# Designing a nanobody against a Phyllobacterium DUF982 protein

The target is a DUF982 domain-containing protein from Phyllobacterium. Its binding site combines strands rich in hydrophobic side chains with a neighbouring, more polar helix and nearby loops.

Target sequence: MEDKTFSTPVMVSLGAMGLRFVASAWEALECLRNQWPQQEGVEYKRAVRICRDALEGWMSAAKARQAFVKAAQRAGVFVDNSSLK

Starting nanobody (VHH) sequence: QVQLQESGGGLVQAGGSLRLSCTTSGFTLSTADSSWFRQAPGEEREFVGAILLRPGKAYYADSVKGRFTISRDNAKNTFYLQMNSLKTEDTAVYYCAAQDVRRPFYSGNFYWGQGTQVTVSS

Backbone model:
């Protein structure tokens, strides 16, 4: 299983853990499984599925990144990088 | 015990340069992400730049690209922020931060320094 690196990292704020950079589908899955505030809902489940599929070669890193960003936005943990470009 | 200590802050005129240092202990810098943040009075802390071990690249906020550079000296357990062409908008408390990424998510503490003041006068 090969890790799928994102073109740019995603920043999330995970409660007491603070800020974290997520730069791959593997890191995104670890975040979703171990440190996510609510492990439920459509965007969460889709992010888990698509990040796993990317590690198995069925999905691109770009799609995994997009799914992870949507889940992070829904969960209120996404840190907007637009001012950081 | 993990510790990060910033140094090198101070007062500088616009257009000038300043180099911040972050000395680390209690973890191995060569296996960690290294990053800088800043916070101006009344604002939220904002990302400045980072060297991420995976994929081994430096990333910068758009507001500092081309002016700021992060570097590391793993032998000294120290990483740096070189700030050139400083603007009054760069005035803030600067924080270094690190996270050991050998086991990033279950041991996942993001360690912070205490902050150093950088003041850019016109």

Every structure and outcome here is a computational prediction, and none comes from an experiment. Residues are numbered sequentially along each chain, without an antibody numbering scheme.

In the starting model, binder residues Ser35, Phe47, Ala50, Leu52 and Phe110 surround target Phe21, while binder Phe37 and Phe110 meet target Leu19. From CDR3, the third binding loop, Gln99 and Phe105 lie against target Arg20. Each variant is made from the incumbent, the best design so far, and compared with it.

1. Q: What does R54W+P55R, a pair of neighbouring mutations in CDR2, do to the starting design? A: Predicted affinity falls. Binder Arg54 forms a salt bridge with target Asp3, and binder Pro55 rests on target Thr5, whereas the variant has no reliable binding pose. Tryptophan cannot make that salt bridge, and removing proline may loosen the loop, but the two effects cannot be separated. The starting design remains the incumbent.

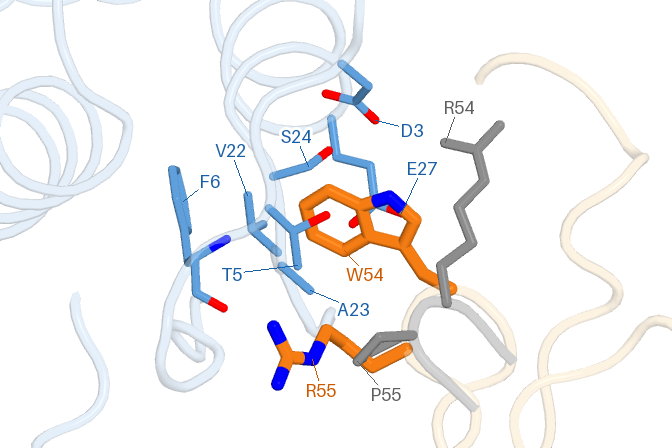
R54W+P55R is laid onto the earlier pose, with old side chains gray, new ones orange and target residues, including Asp3, Thr5 and Glu27, blue. In every panel, a dashed line is a polar contact in that particular model; the text counts only contacts that most of the models share.

2. Q: How does V101L, a slightly longer hydrophobic side chain in CDR3, fare? A: Predicted binding is essentially unchanged, and valine stays. Neither side chain holds a steady contact with the target. Elsewhere, binder Phe37 picks up target Phe21, and binder Phe105 trades target Glu30 for Leu14, with no evident net benefit.

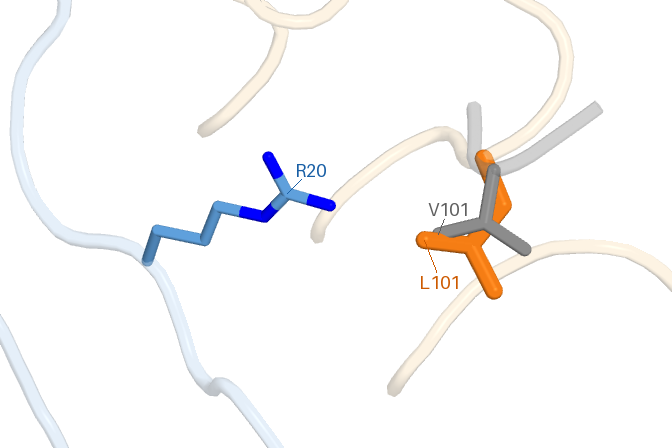
V101L is shown with target Arg20.

3. Q: What follows from D33E, which lengthens an acidic CDR1 side chain by one carbon? A: The variant scores below the incumbent and is dropped. Binder Asp33 has no lasting target contact, and the glutamate version cannot be placed on the target with confidence. The contacts do not explain this loss.

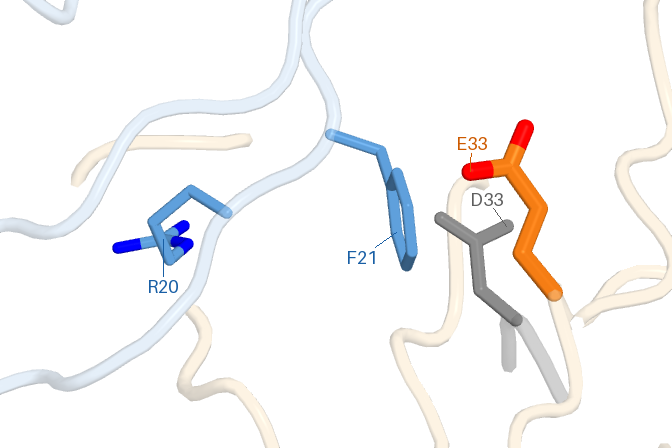
D33E is shown with target Arg20 and Phe21.

4. Q: What happens with S35R+L52Y, which enlarges one residue in CDR1 and one in CDR2? A: Predicted affinity falls sharply, so neither mutation is kept. Binder Ser35 and Leu52 both touch target Phe21, and the leucine also meets target Pro9. The variant finds no dependable pose. Larger side chains may crowd the space that receives the target's aromatic ring, and arginine would bring a charge into it, though either mutation could be responsible.

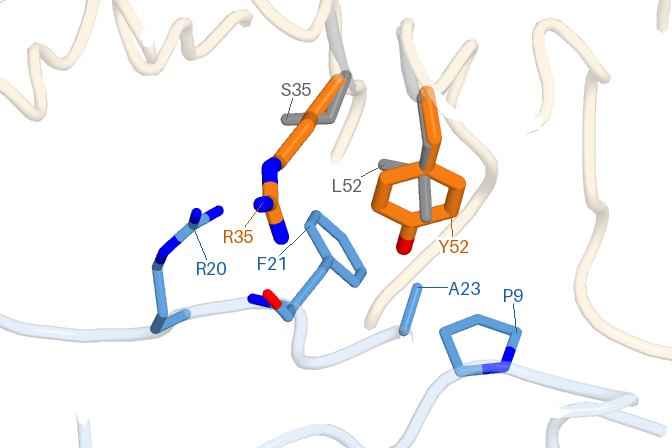
S35R+L52Y is laid onto the earlier pose beside target Pro9, Arg20, Phe21 and Ala23.

5. Q: How does Q99V, near the base of CDR3, compare? A: It scores far above the starting design and becomes the incumbent. Valine lies against target Arg20, as glutamine does. Binder Phe37 gains contact with target Phe21, and binder Phe47 now meets target Asn81, including through a hydrogen bond between their backbones. A short, branched, nonpolar residue plausibly fits beside the hydrocarbon stem of the arginine better than a long polar one, letting the surrounding interface settle.

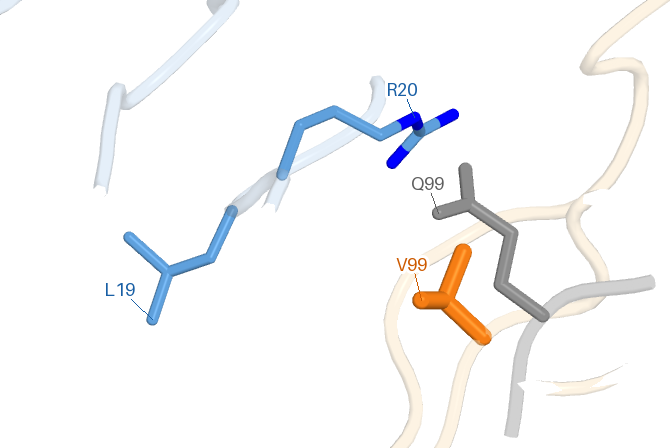
Q99V is shown with target Leu19 and Arg20.

6. Q: What is the effect of D33I+V99W, which puts isoleucine in CDR1 and tryptophan in CDR3? A: Predicted binding is greatly reduced. In the incumbent, binder Asp33 only grazes target Phe21 and binder Val99 sits against target Arg20, while the variant's placement is uncertain. Tryptophan may be too bulky for this spot, although losing the aspartate could also matter. Asp33 and Val99 stay in the binder.

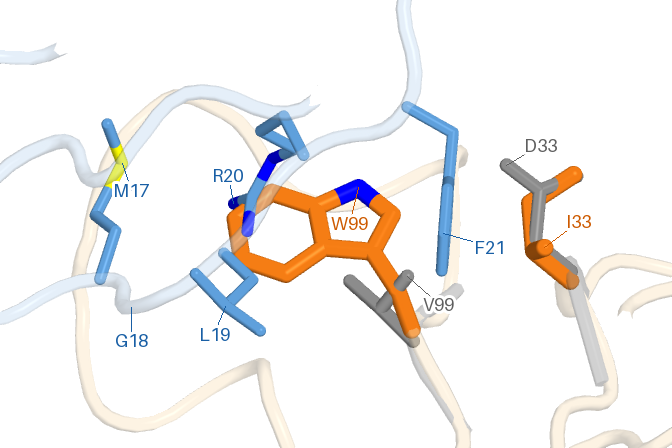
D33I+V99W is laid onto the earlier pose beside target Met17 through Phe21.

7. Q: Where does Y106L, an aromatic-to-aliphatic swap in CDR3, leave the design? A: It scores below the incumbent, so tyrosine is retained. Binder Tyr106 makes only glancing contact with target Met17, Arg20, Glu27 and Gln35, whereas leucine settles against target Glu30, Cys31 and Gln35. Closer packing is therefore no guarantee of a gain. This largely polar patch may suit tyrosine, with its hydroxyl group, better than a pure hydrocarbon.

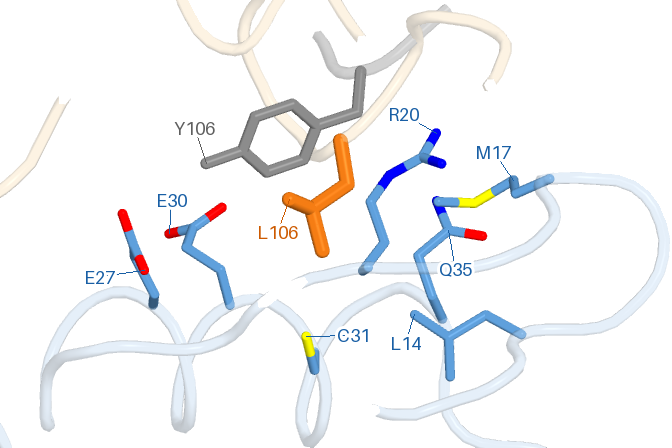
Y106L is shown with target residues including Arg20, Glu27, Glu30, Cys31 and Gln35.

8. Q: What comes of S107N+N109L, both further along CDR3? A: Predicted affinity falls steeply, and the incumbent stands. Binder Ser107 has no stable target contact, and binder Asn109 just brushes target Ala16 and Met17. The variant yields no trustworthy pose. Such sparse contacts neither explain the loss nor show which mutation causes it.

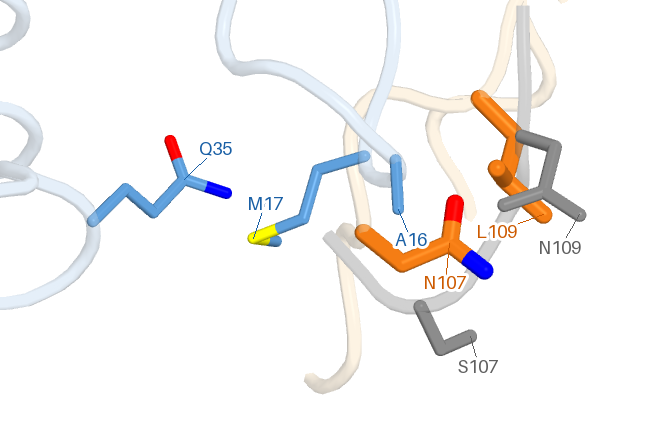
S107N+N109L is shown with target Ala16, Met17 and Gln35.

9. Q: What about R102S+N109L, another CDR3 pairing? A: Predicted binding is improved, and both mutations join Q99V in the new incumbent. Binder position 102 has no steady target contact before or after, but Leu109 now nestles against target Met17, a natural hydrophobic partner. Binder Tyr106 gains a backbone hydrogen bond to target Arg20, while binder Val99 loses its contact with that arginine. The leucine contact is a plausible source of the gain, though R102S may contribute. The result also casts suspicion on S107N in the previous variant.

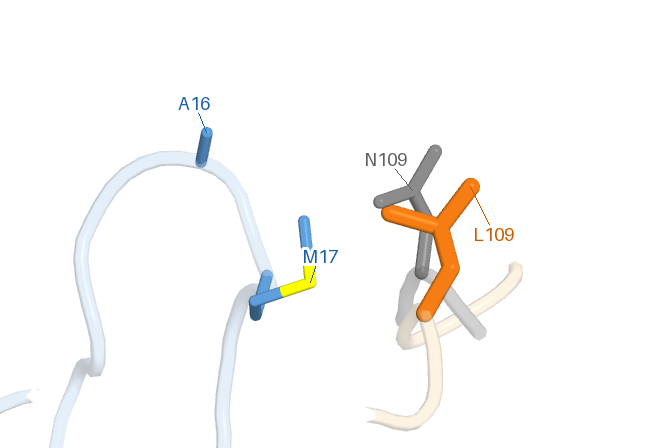
N109L is shown with target Ala16 and Met17.

10. Q: How does the design respond to F110R, which exchanges a ring for a positive charge late in CDR3? A: The variant scores far below the incumbent and is discarded. Binder Phe110 lies across target Gly18, Leu19 and Phe21, and its backbone hydrogen-bonds to that of target Met17. With arginine, no convincing pose emerges. A flexible, charged side chain is probably a poor replacement for a flat ring on this hydrophobic strand.

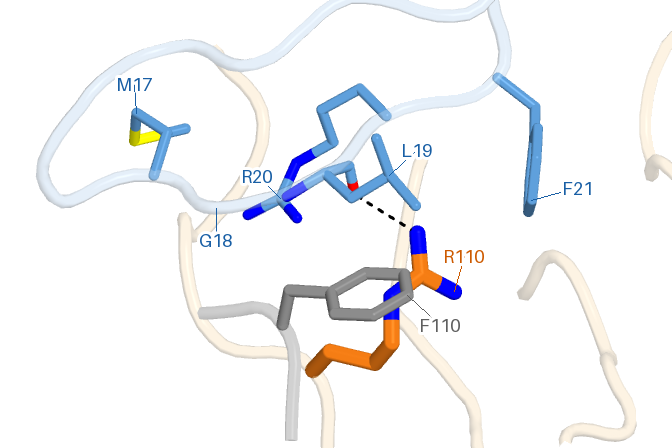
F110R is shown with target Met17 through Phe21.

11. Q: What does S35R+G108D do by adding opposite charges to CDR1 and CDR3? A: It greatly reduces predicted binding, and the incumbent is kept. Binder Ser35 borders target Phe21, and binder Gly108 makes a backbone hydrogen bond to target Arg20. The variant cannot be positioned reliably. Both variants containing S35R fare badly, which suggests crowding around the target's ring, but neither isolates it. Aspartate might also disturb a backbone shape that glycine allows.

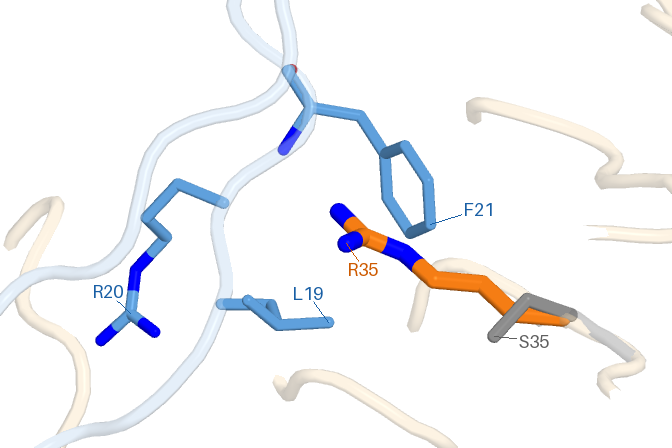
S35R is laid onto the earlier pose beside target Leu19, Arg20 and Phe21.

12. Q: How does S35H+Y59W, with histidine in CDR1 and tryptophan in CDR2, turn out? A: Predicted affinity falls a long way, and both mutations are left behind. Binder Ser35 contacts target Phe21, and binder Tyr59 lies along target Thr8 and Pro9, but the variant's binding mode is unresolved. The result fits a need for a small residue at binder position 35, although the larger ring at 59 may share the blame.

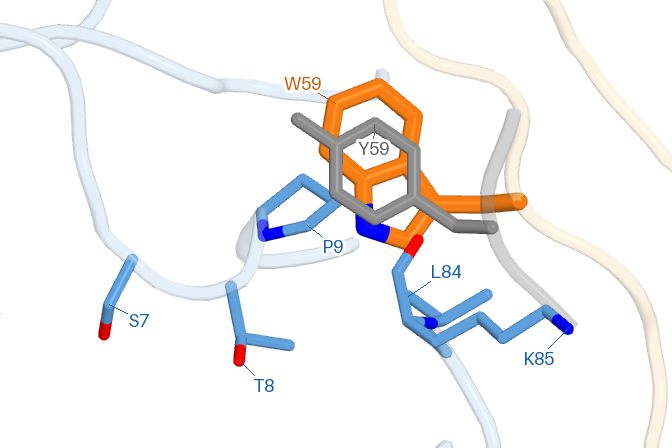
Y59W is shown with target Ser7, Thr8, Pro9, Leu84 and Lys85.

13. Q: What is the result of K57R, which keeps a positive charge in CDR2? A: The variant scores about level with the incumbent, and lysine stays. Neither residue engages the target consistently, so the swap probably leaves the interface much as it is.

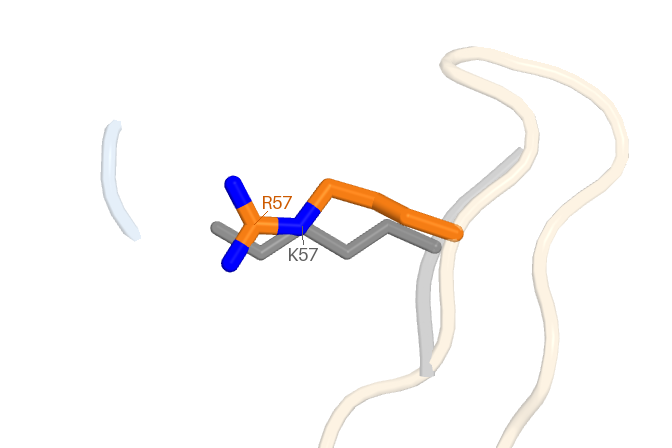
K57R is shown with no target residue close enough to draw.

14. Q: What happens when S107W places a large ring in CDR3? A: Predicted binding is reduced, so serine is retained. Binder Ser107 now skims target Met17 and Arg20, whereas tryptophan presses against target Arg20 and Cys31. Meanwhile, the backbone hydrogen bond from binder Tyr106 to target Arg20 disappears. The ring may gain its contacts at the cost of shifting the loop.

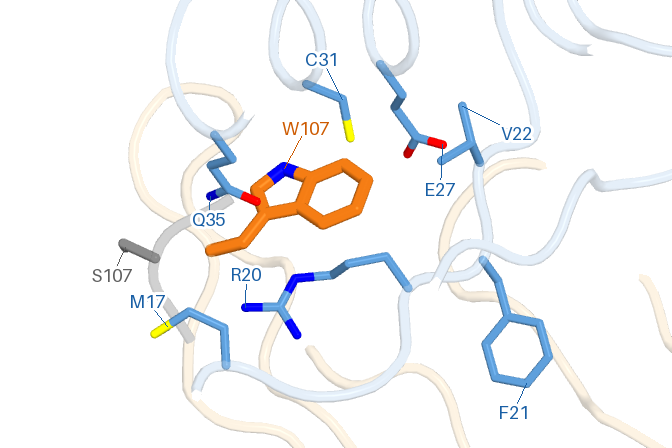
S107W is shown with target residues including Met17, Arg20 and Cys31.

15. Q: How does P55G+L109N fare, with glycine in CDR2 and the original asparagine back in CDR3? A: It scores below the incumbent and is not adopted. Glycine loses the contact that binder Pro55 makes with target Thr5. Asparagine replaces leucine's packing against target Met17 with faint touches on target Ala16, Met17 and Arg20. Either loss could matter, and a new contact between binder Arg54 and target Trp26 apparently does not compensate.

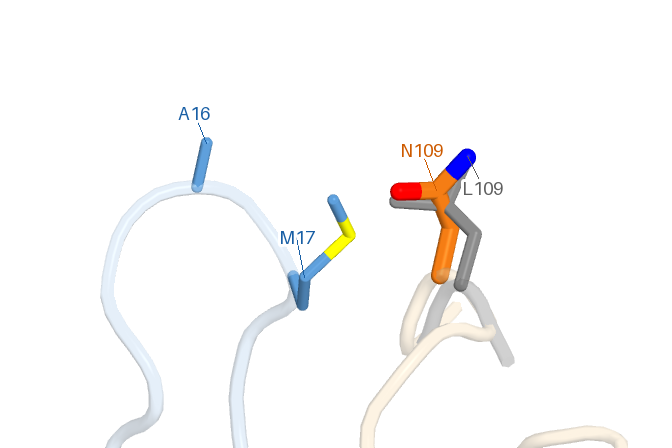
L109N is shown with target Ala16 and Met17.

16. Q: What does L109K do on its own at that CDR3 position? A: Predicted affinity falls, and leucine stays. Lysine only grazes target Ala16 and Met17, and binder Tyr106 loses its backbone hydrogen bond to target Arg20. As a single mutation, this is the most direct evidence that leucine is useful here, probably because its nonpolar tip suits methionine and helps steady the loop.

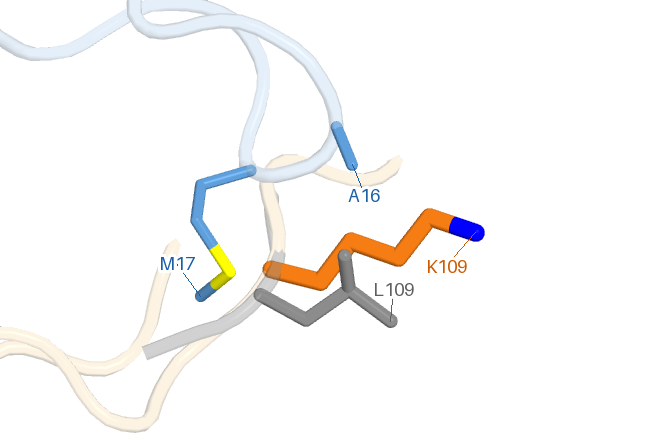
L109K is shown with target Ala16 and Met17.

17. Q: How does S107P+L109N, placing proline and asparagine in CDR3, compare? A: Predicted binding is reduced, leaving the incumbent in place. The new binder Pro107 meets target Arg20, and binder Pro104 reaches target Trp26. However, binder Asn109 has only marginal contact with target Ala16, Met17 and Arg20, and binder Tyr106 again loses its hydrogen bond. Every variant that removes Leu109 scores lower, so proline's own effect remains unclear.

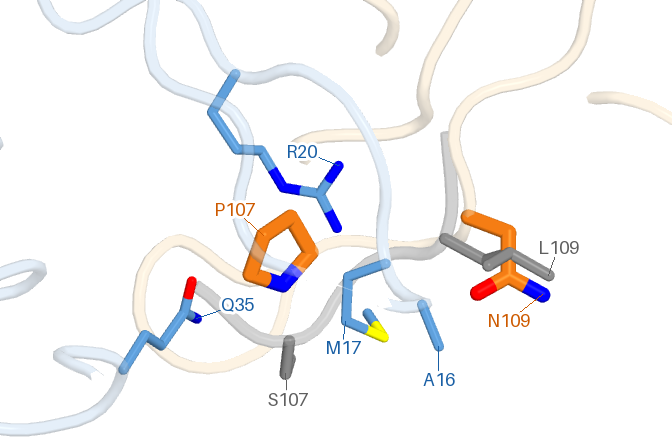
S107P+L109N is shown with target Ala16, Met17, Arg20 and Gln35.

The best design overall is variant 9, which carries Q99V+R102S+N109L. It scores far above the starting design, and its interface is predicted with confidence.

Final sequence: QVQLQESGGGLVQAGGSLRLSCTTSGFTLSTADSSWFRQAPGEEREFVGAILLRPGKAYYADSVKGRFTISRDNAKNTFYLQMNSLKTEDTAVYYCAAVDVSRPFYSGLFYWGQGTQVTVSS

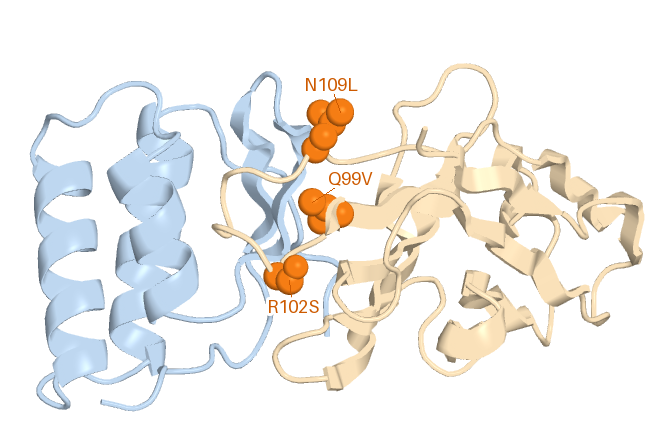
The final complex shows the target in pale blue and the binder in pale orange, with side chains that differ from the start as orange spheres.

The predictions favor a binder that covers target Met11, Leu19 and Phe21 with aromatic side chains. Binder Phe37, Phe47, Phe110 and Trp112 supply them, although only Phe110 is tested directly. Binder Ser35, Ala50 and Leu52 complete the enclosure of target Phe21, and position 35 appears best kept small. At the edge, binder Pro55 and Tyr59 rest on the target loop carrying Thr5, Thr8 and Pro9, while binder Arg54 pairs with target Glu27 in the final model.

In CDR3, the predictions favor a compact nonpolar valine at 99 and a leucine at 109 facing target Met17. They also favor a loop shape that lets binder Phe105, Tyr106 and Gly108 make backbone hydrogen bonds to target Arg20, with the two rings lying along the target helix and serine retained at 107. They argue against positive charge at binder positions 109 and 110, leucine at 106, glutamate at 33 and bulk at 107. Paired mutations suggest avoiding bulk at 35 and 99 as well.